Researcher: The target is a SIR2-like domain-containing protein from Weeksellaceae, possibly just one domain of it, and the binder is a nanobody.

Target: MEIKKIYDYFLDTLSHCGSFILSSNYDTINYEIFEEFDIGVITFLHKDSLNQLFDAEMITLDVYNKCYILREKVLELQNLGLWKIDLVKTNEKWREVIILCDEIHNIMDSK

Starting nanobody: QWQLVESGGGLVQAGGSLRLSCTASGFTITDMLAGWYRQTAGNEREWVALILDERFIFYADSVKGRFTISRDNAKNTVYLQMNSLKPEDTAVYYCTAIELSPKSRDKRYWGQGTPVTVSS

Co-folded model of the target and the binder:
Amino acid sequence: MEIKKIYDYFLDTLSHCGSFILSSNYDTINYEIFEEFDIGVITFLHKDSLNQLFDAEMITLDVYNKCYILREKVLELQNLGLWKIDLVKTNEKWREVIILCDEIHNIMDSK
Amino acid sequence: QWQLVESGGGLVQAGGSLRLSCTASGFTITDMLAGWYRQTAGNEREWVALILDERFIFYADSVKGRFTISRDNAKNTVYLQMNSLKPEDTAVYYCTAIELSPKSRDKRYWGQGTPVTVSS
């Protein structure tokens, strides 16, 4: 797969999660998080994907590190049984994920 | 009409091996993200292994080092070699193929599932 296409999917993955989720209805959350963000986190936020993007200078070290942490926090939600739509707006560990998504968006937009 | 057909499931003793196969018909999986989820009773489906190409292979931590995913594009087929099986690997294994799109919704295909039971 071409590095540009990996980058497009990486950006798309990040676009599916952020503070906008907190004001979204259940159908939107199910689509954005549980269909699109879920698969993108597994794949395009994987260390191997992040390494290729970083080595190609498509992302900064700061973005790399924050995306790695984001993926680890998402996997933690899954391992703890917190990967549930009813918990997205109320659970503290979910809030950490959403805030980190916003931080990543802000860093990428500031450049 | 499209379908994904799984085979290779069954009963095996702990420490044993199984090889799952999934063949697509009615569409081509070559450029799709393909692989396996599994589900135990009363729980959500969880991802197991996914492959896009030789540089994009992903494993859940619980199976890393024991399971190997591969694909044969000429046969329109994805494989899961499951070694060193444990009772906690007992589940229904679902094949999936996902046409990824950064501009629109991903298109997802699911198989009907193949049961795997690992006895102690």

What is the site like?

Modeller: It is mostly helical, with a mix of hydrophobic, polar and acidic side chains. Every structure here is modelled, and every verdict on binding is a prediction drawn from that model, not a measurement. Numbering runs sequentially along each chain, with no antibody scheme.

Researcher: Call the best design so far the parent sequence. In CDR3, Leu100 lies against target Tyr9 and Phe44, with a backbone hydrogen bond to Tyr9, while Ser101 grazes target Tyr9 and Asp12. What do L100F and S101Y do?

Modeller: The variant ranks about the same, so the parent sequence stays. Phe100 reaches target Ile39 but gives up the hydrogen bond, and binder Pro102 loses some packing. Gains and losses may cancel.

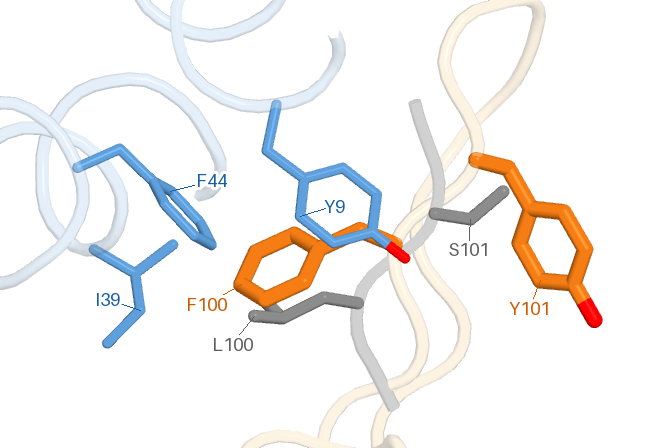
L100F and S101Y, with old side chains in gray, new ones in orange, and target Tyr9, Ile39 and Phe44 in blue. Each close-up shows one of several predicted models, with close polar atoms joined by dashes; the discussion ignores those that don't recur across predictions.

Researcher: And F56I with R105M? Phe56 in CDR2 contacts target Ile6, Ser49 and Gln52, and Arg105 in CDR3 rests on target Tyr31.

Modeller: That pair ranks worse. Met105 still meets Tyr31, but Ile56 keeps only Ile6, and binder Asp53 loses its hydrogen bond to target Met1. Reduced CDR2 contact may matter, though either substitution could be responsible.

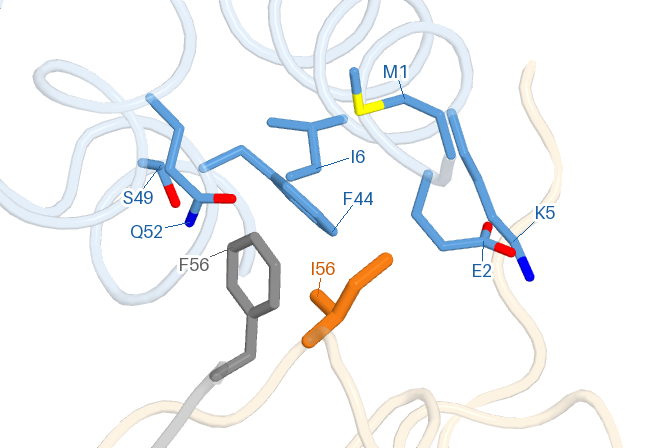
F56I beside target residues including Ile6, Ser49 and Gln52.

Researcher: Ser104 in CDR3 only brushes target Tyr31. How does S104T fare?

Modeller: Its rank hardly moves, and it is not kept. Thr104 has no lasting target contact, which may be why it matters little.

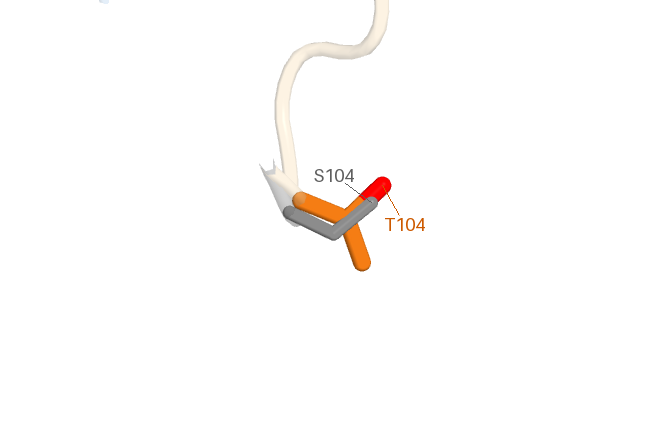
S104T, with no target residue near enough to draw.

Researcher: What about F58Q with L100F? Phe58 in CDR2 leans on target Thr43 and His46, and Leu100 on target Tyr9 and Phe44.

Modeller: This ranks far worse. Gln58 hydrogen-bonds to His46 and touches target Ile42 but leaves Thr43, while Phe100 again adds target Ile39. Since L100F is tolerated alongside S101Y, suspicion falls on losing the ring at 58, though that change is not isolated.

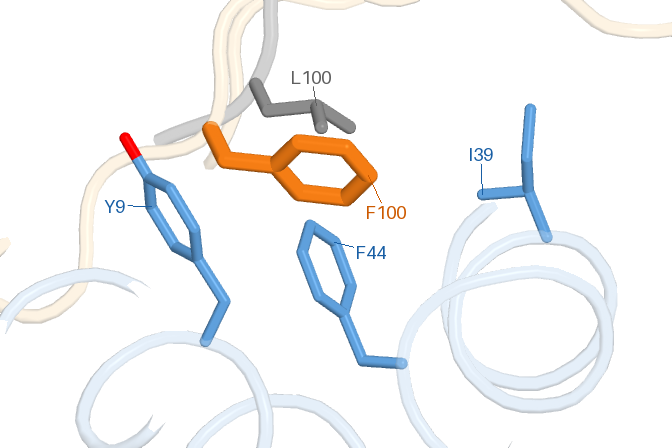
L100F among target Tyr9, Ile39 and Phe44.

Researcher: Leu52 in CDR2 touches target Met1, and Arg108 in CDR3 lies against target Glu35 and hydrogen-bonds to its backbone. What happens with L52S and R108Y?

Modeller: The variant ranks worse. Tyr108 preserves both interactions, but Ser52 loses contact, and binder Asp53 and Phe56 lose interactions too. New framework contacts appear without making up the difference. The leucine may help seat CDR2.

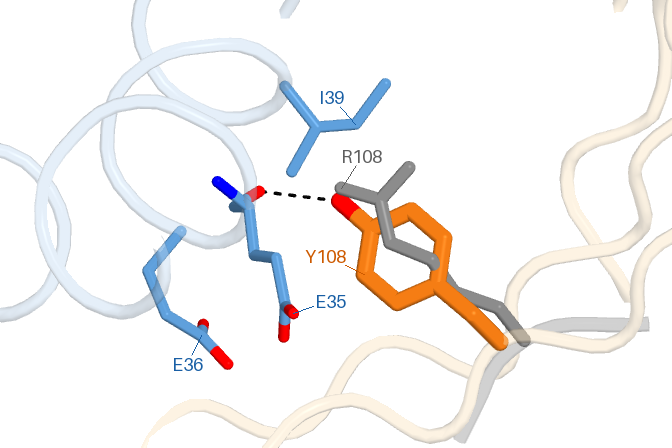
R108Y near target Glu35, Glu36 and Ile39.

Researcher: And D53F, replacing the CDR2 aspartate that hydrogen-bonds to the backbone of target Met1?

Modeller: It ranks worse. The ring rests on Met1 but cannot make that bond, and binder Phe56 loses target Ser49. The added bulk may disturb the loop.

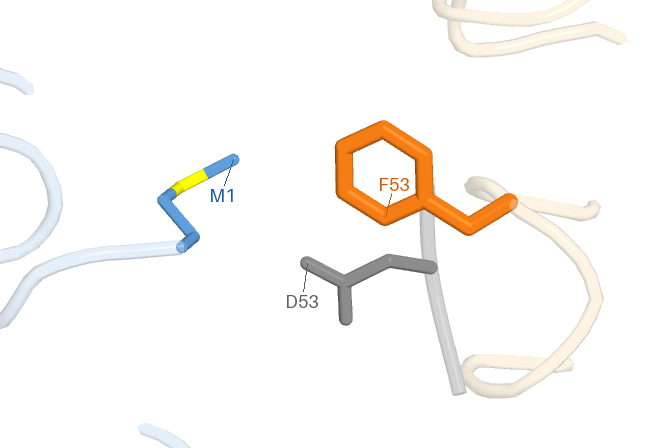
D53F next to target Met1.

Researcher: How about F56K with F58T? Binder Phe56 covers target Ile6, Ser49 and Gln52, and Phe58 covers target Thr43 and His46.

Modeller: Together they rank worse. Lys56 only skims the surface, Thr58 keeps just His46, and binder Leu52 and Asp53 let go of target Met1. These polar replacements probably cannot supply the packing of the rings.

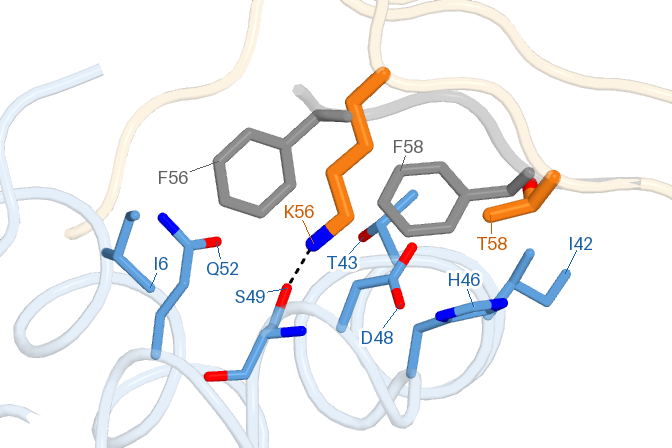
F56K and F58T with target residues including Ile6, Thr43, His46 and Ser49.

Researcher: Take the same Phe56, along with binder Ser101 and its faint contact with target Tyr9 and Asp12. What do F56L and S101G give?

Modeller: A variant that ranks better and becomes the parent sequence. Leu56 fits against target Met1, Ile6 and Ser49, and binder Leu52 gains target Phe44, while Gly101 remains marginal. Leucine may suit this largely hydrophobic patch, or glycine may relax CDR3; their effects cannot be separated.

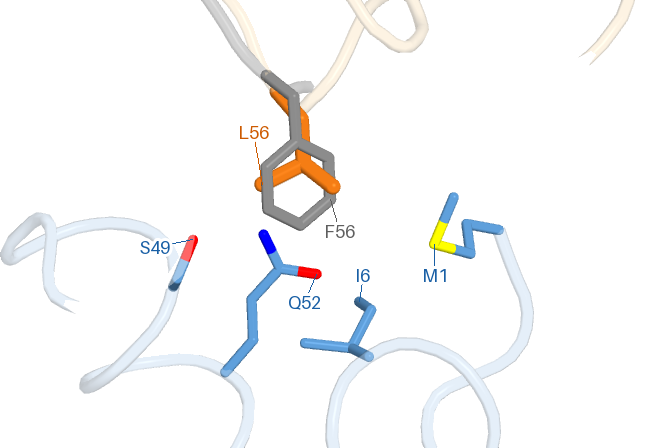
F56L amid target Met1, Ile6, Ser49 and Gln52.

Researcher: In this parent sequence, Pro102 sits on target Tyr9. What does P102N do?

Modeller: The ranking is essentially unchanged, so proline stays. Asn102 makes no stable contact, and backbone hydrogen bonds from binder Leu100 and Asp106 disappear. The contacts don't explain why this costs so little.

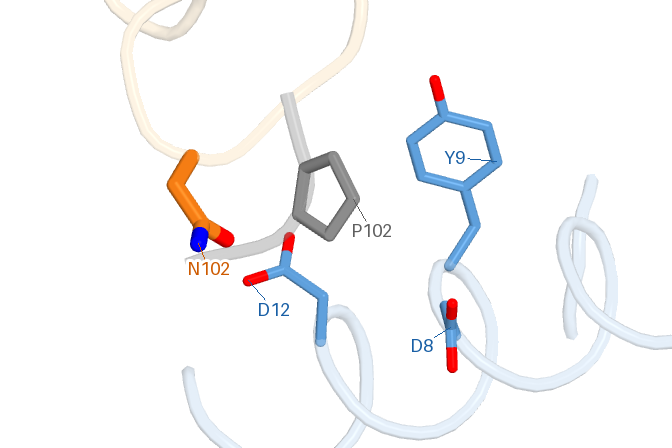
P102N near target Asp8, Tyr9 and Asp12.

Researcher: Binder Lys103 hydrogen-bonds through its backbone to target Asp12. What about K103G?

Modeller: It ranks about level and is not adopted. That bond goes, as does the one from binder Leu100 to target Tyr9, suggesting neither is essential.

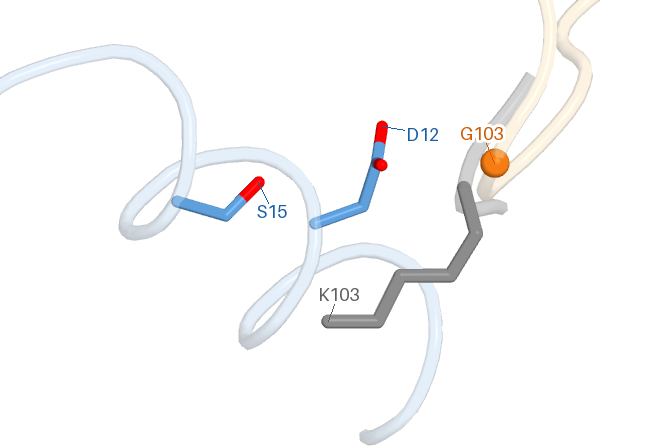
K103G beside target Asp12 and Ser15.

Researcher: And R55S, where the CDR2 arginine just grazes target Gln52?

Modeller: No real difference in rank, so arginine remains. Ser55 hydrogen-bonds to Gln52, but such a bond may gain little over bonding to water.

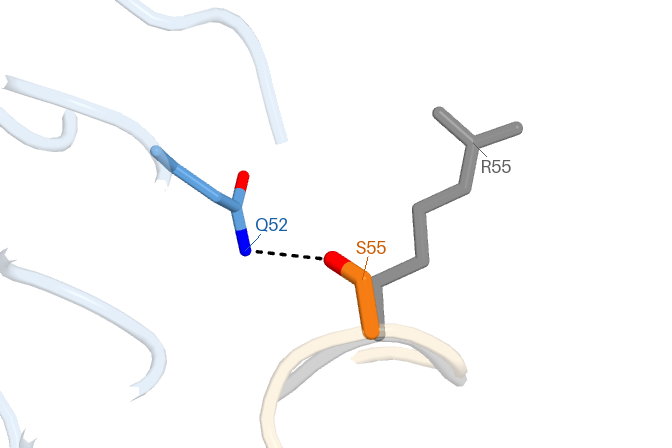
R55S alongside target Gln52.

Researcher: What does R105M do alone, given that binder Arg105 rests on target Tyr31?

Modeller: That variant ranks worse. Methionine keeps Tyr31, but other CDR3 residues lose packing with target Tyr9 and hydrogen bonds to target Glu35 and Glu36. Arginine may help hold the loop against this acidic stretch.

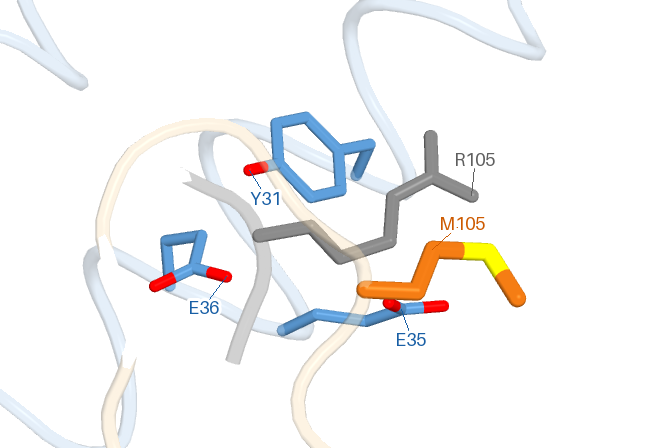
R105M with target Tyr31, Glu35 and Glu36.

Researcher: Binder Asp106 touches target Glu36 and bonds to it through the backbone, despite their like charges. What if D106R accompanies R105K, at the Tyr31 contact?

Modeller: The combination ranks worse. Arg106 forms salt bridges with target Asp12 and Glu36, and Lys105 keeps Tyr31, but binder Leu100 and Pro102 lose interactions with target Tyr9. Perhaps the long side chain displaces the loop, or lysine is a poor stand-in for Arg105.

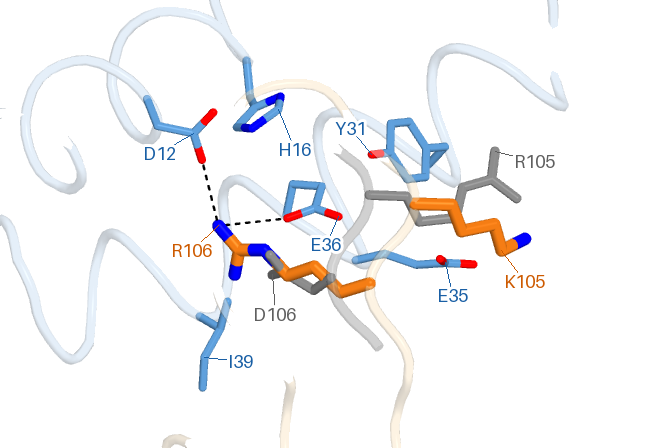
D106R and R105K with target residues including Asp12, Tyr31 and Glu36.

Researcher: Returning to binder Asp53 and its bond to the backbone of target Met1, how does D53T do?

Modeller: It ranks much like the parent sequence, which is retained. Thr53 merely brushes Met1. The bond therefore looks dispensable, which points to bulk as the trouble with D53F.

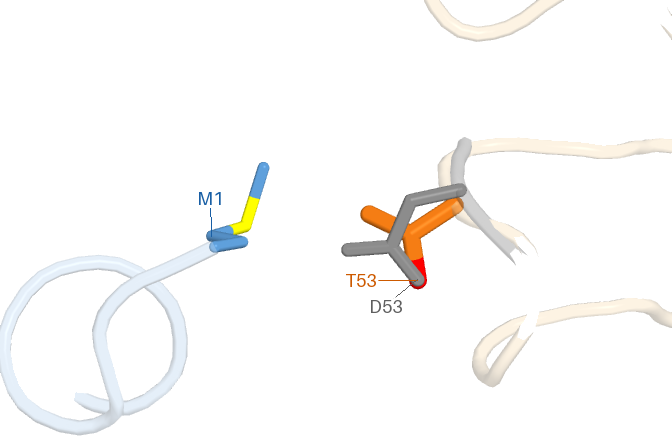
D53T next to target Met1.

Researcher: Leu33 in CDR1 contacts target Ile39 and Thr43, and Leu100 covers target Tyr9 and Phe44. What about L33N with L100G?

Modeller: They rank far worse. Asn33 has no steady partner, and Gly100 retains only the backbone bond to Tyr9. Binder Leu50 and Leu52 pick up Ile39 and Thr43, but apparently cannot replace the hydrophobic cover of the missing leucines. Which loss matters more is unresolved.

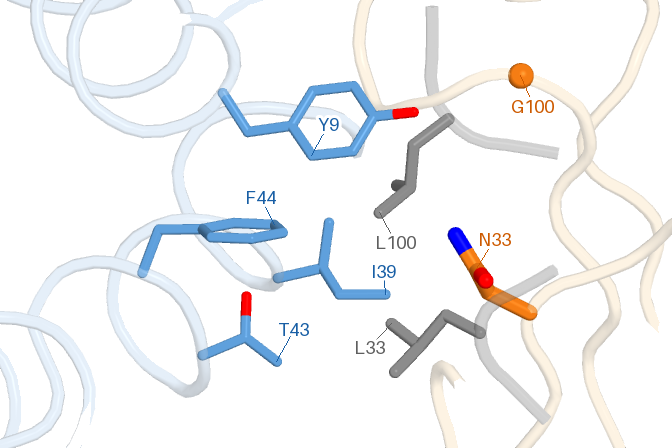
L100G and L33N facing target Tyr9, Ile39, Thr43 and Phe44.

Researcher: And P102I, at the proline resting on target Tyr9?

Modeller: This one ranks better and is carried forward. Ile102 contacts target Asp8 as well as Tyr9, although binder Leu100 loses its backbone bond. The larger nonpolar side chain probably covers more of the helix, which asparagine fails to do.

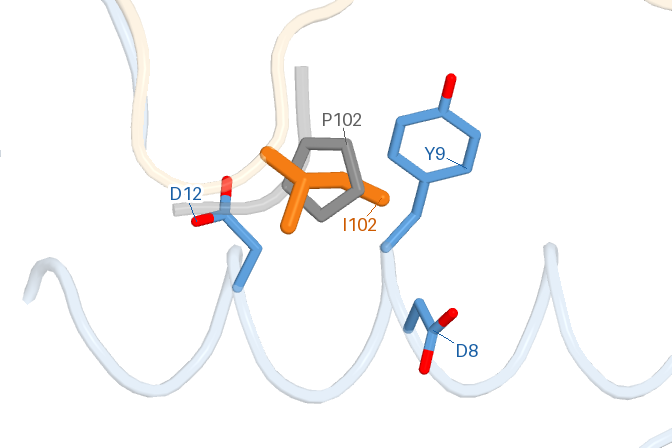
P102I near target Asp8, Tyr9 and Asp12.

Researcher: What about S104T with D106S? Binder Ser104 lightly touches target Tyr31 and Glu36, and Asp106 still bonds through its backbone to that like-charged glutamate.

Modeller: The pair ranks better and joins the parent sequence. Ser106 keeps the backbone bond and adds another hydrogen bond to Glu36, while Thr104 stays peripheral. Binder Leu100 gains target Ile39, and Ile102 gains target Asp12. Since S104T alone is neutral in the starting design, relief of charge repulsion at 106 is the likelier cause.

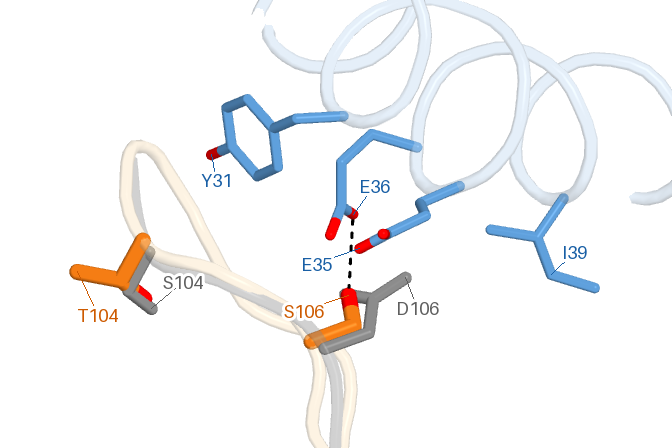
D106S and S104T with target Tyr31, Glu35, Glu36 and Ile39.

Researcher: Which design is best overall?

Modeller: The one carrying F56L, S101G, P102I, S104T and D106S. It ranks far better than the start, and its interface is predicted with confidence.

Final nanobody: QWQLVESGGGLVQAGGSLRLSCTASGFTITDMLAGWYRQTAGNEREWVALILDERLIFYADSVKGRFTISRDNAKNTVYLQMNSLKPEDTAVYYCTAIELGIKTRSKRYWGQGTPVTVSS

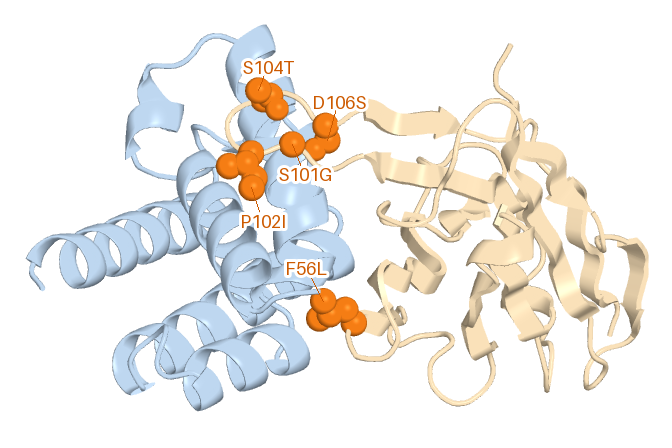
The final complex, with the target in pale blue, the binder in pale orange and side chains that differ from the start as orange spheres.

Researcher: So what does this target want from a binder?

Modeller: The predictions favor hydrophobic cover over target Tyr9, Ile39, Ile42, Thr43, Phe44 and His46, supplied by binder Leu33, Trp47, Phe58, Ile98 and Leu100. They also favor leucines at binder positions 52 and 56, around target Met1, and isoleucine at 102, against target Asp8, Tyr9 and Asp12.

Along the acidic stretch, they prefer binder Arg105, which in the final model rests on target Tyr31 and forms a salt bridge with target Glu35, and a small, neutral hydrogen-bonding residue at 106, facing target Glu36. Binder positions 55, 103 and 104 appear more forgiving.

They disfavor a bulky ring at 53, methionine at 105, and variants that trade the hydrophobic side chains for polar ones or glycine. Extra hydrogen bonds or salt bridges do not ensure better predicted binding when packing is lost along the way.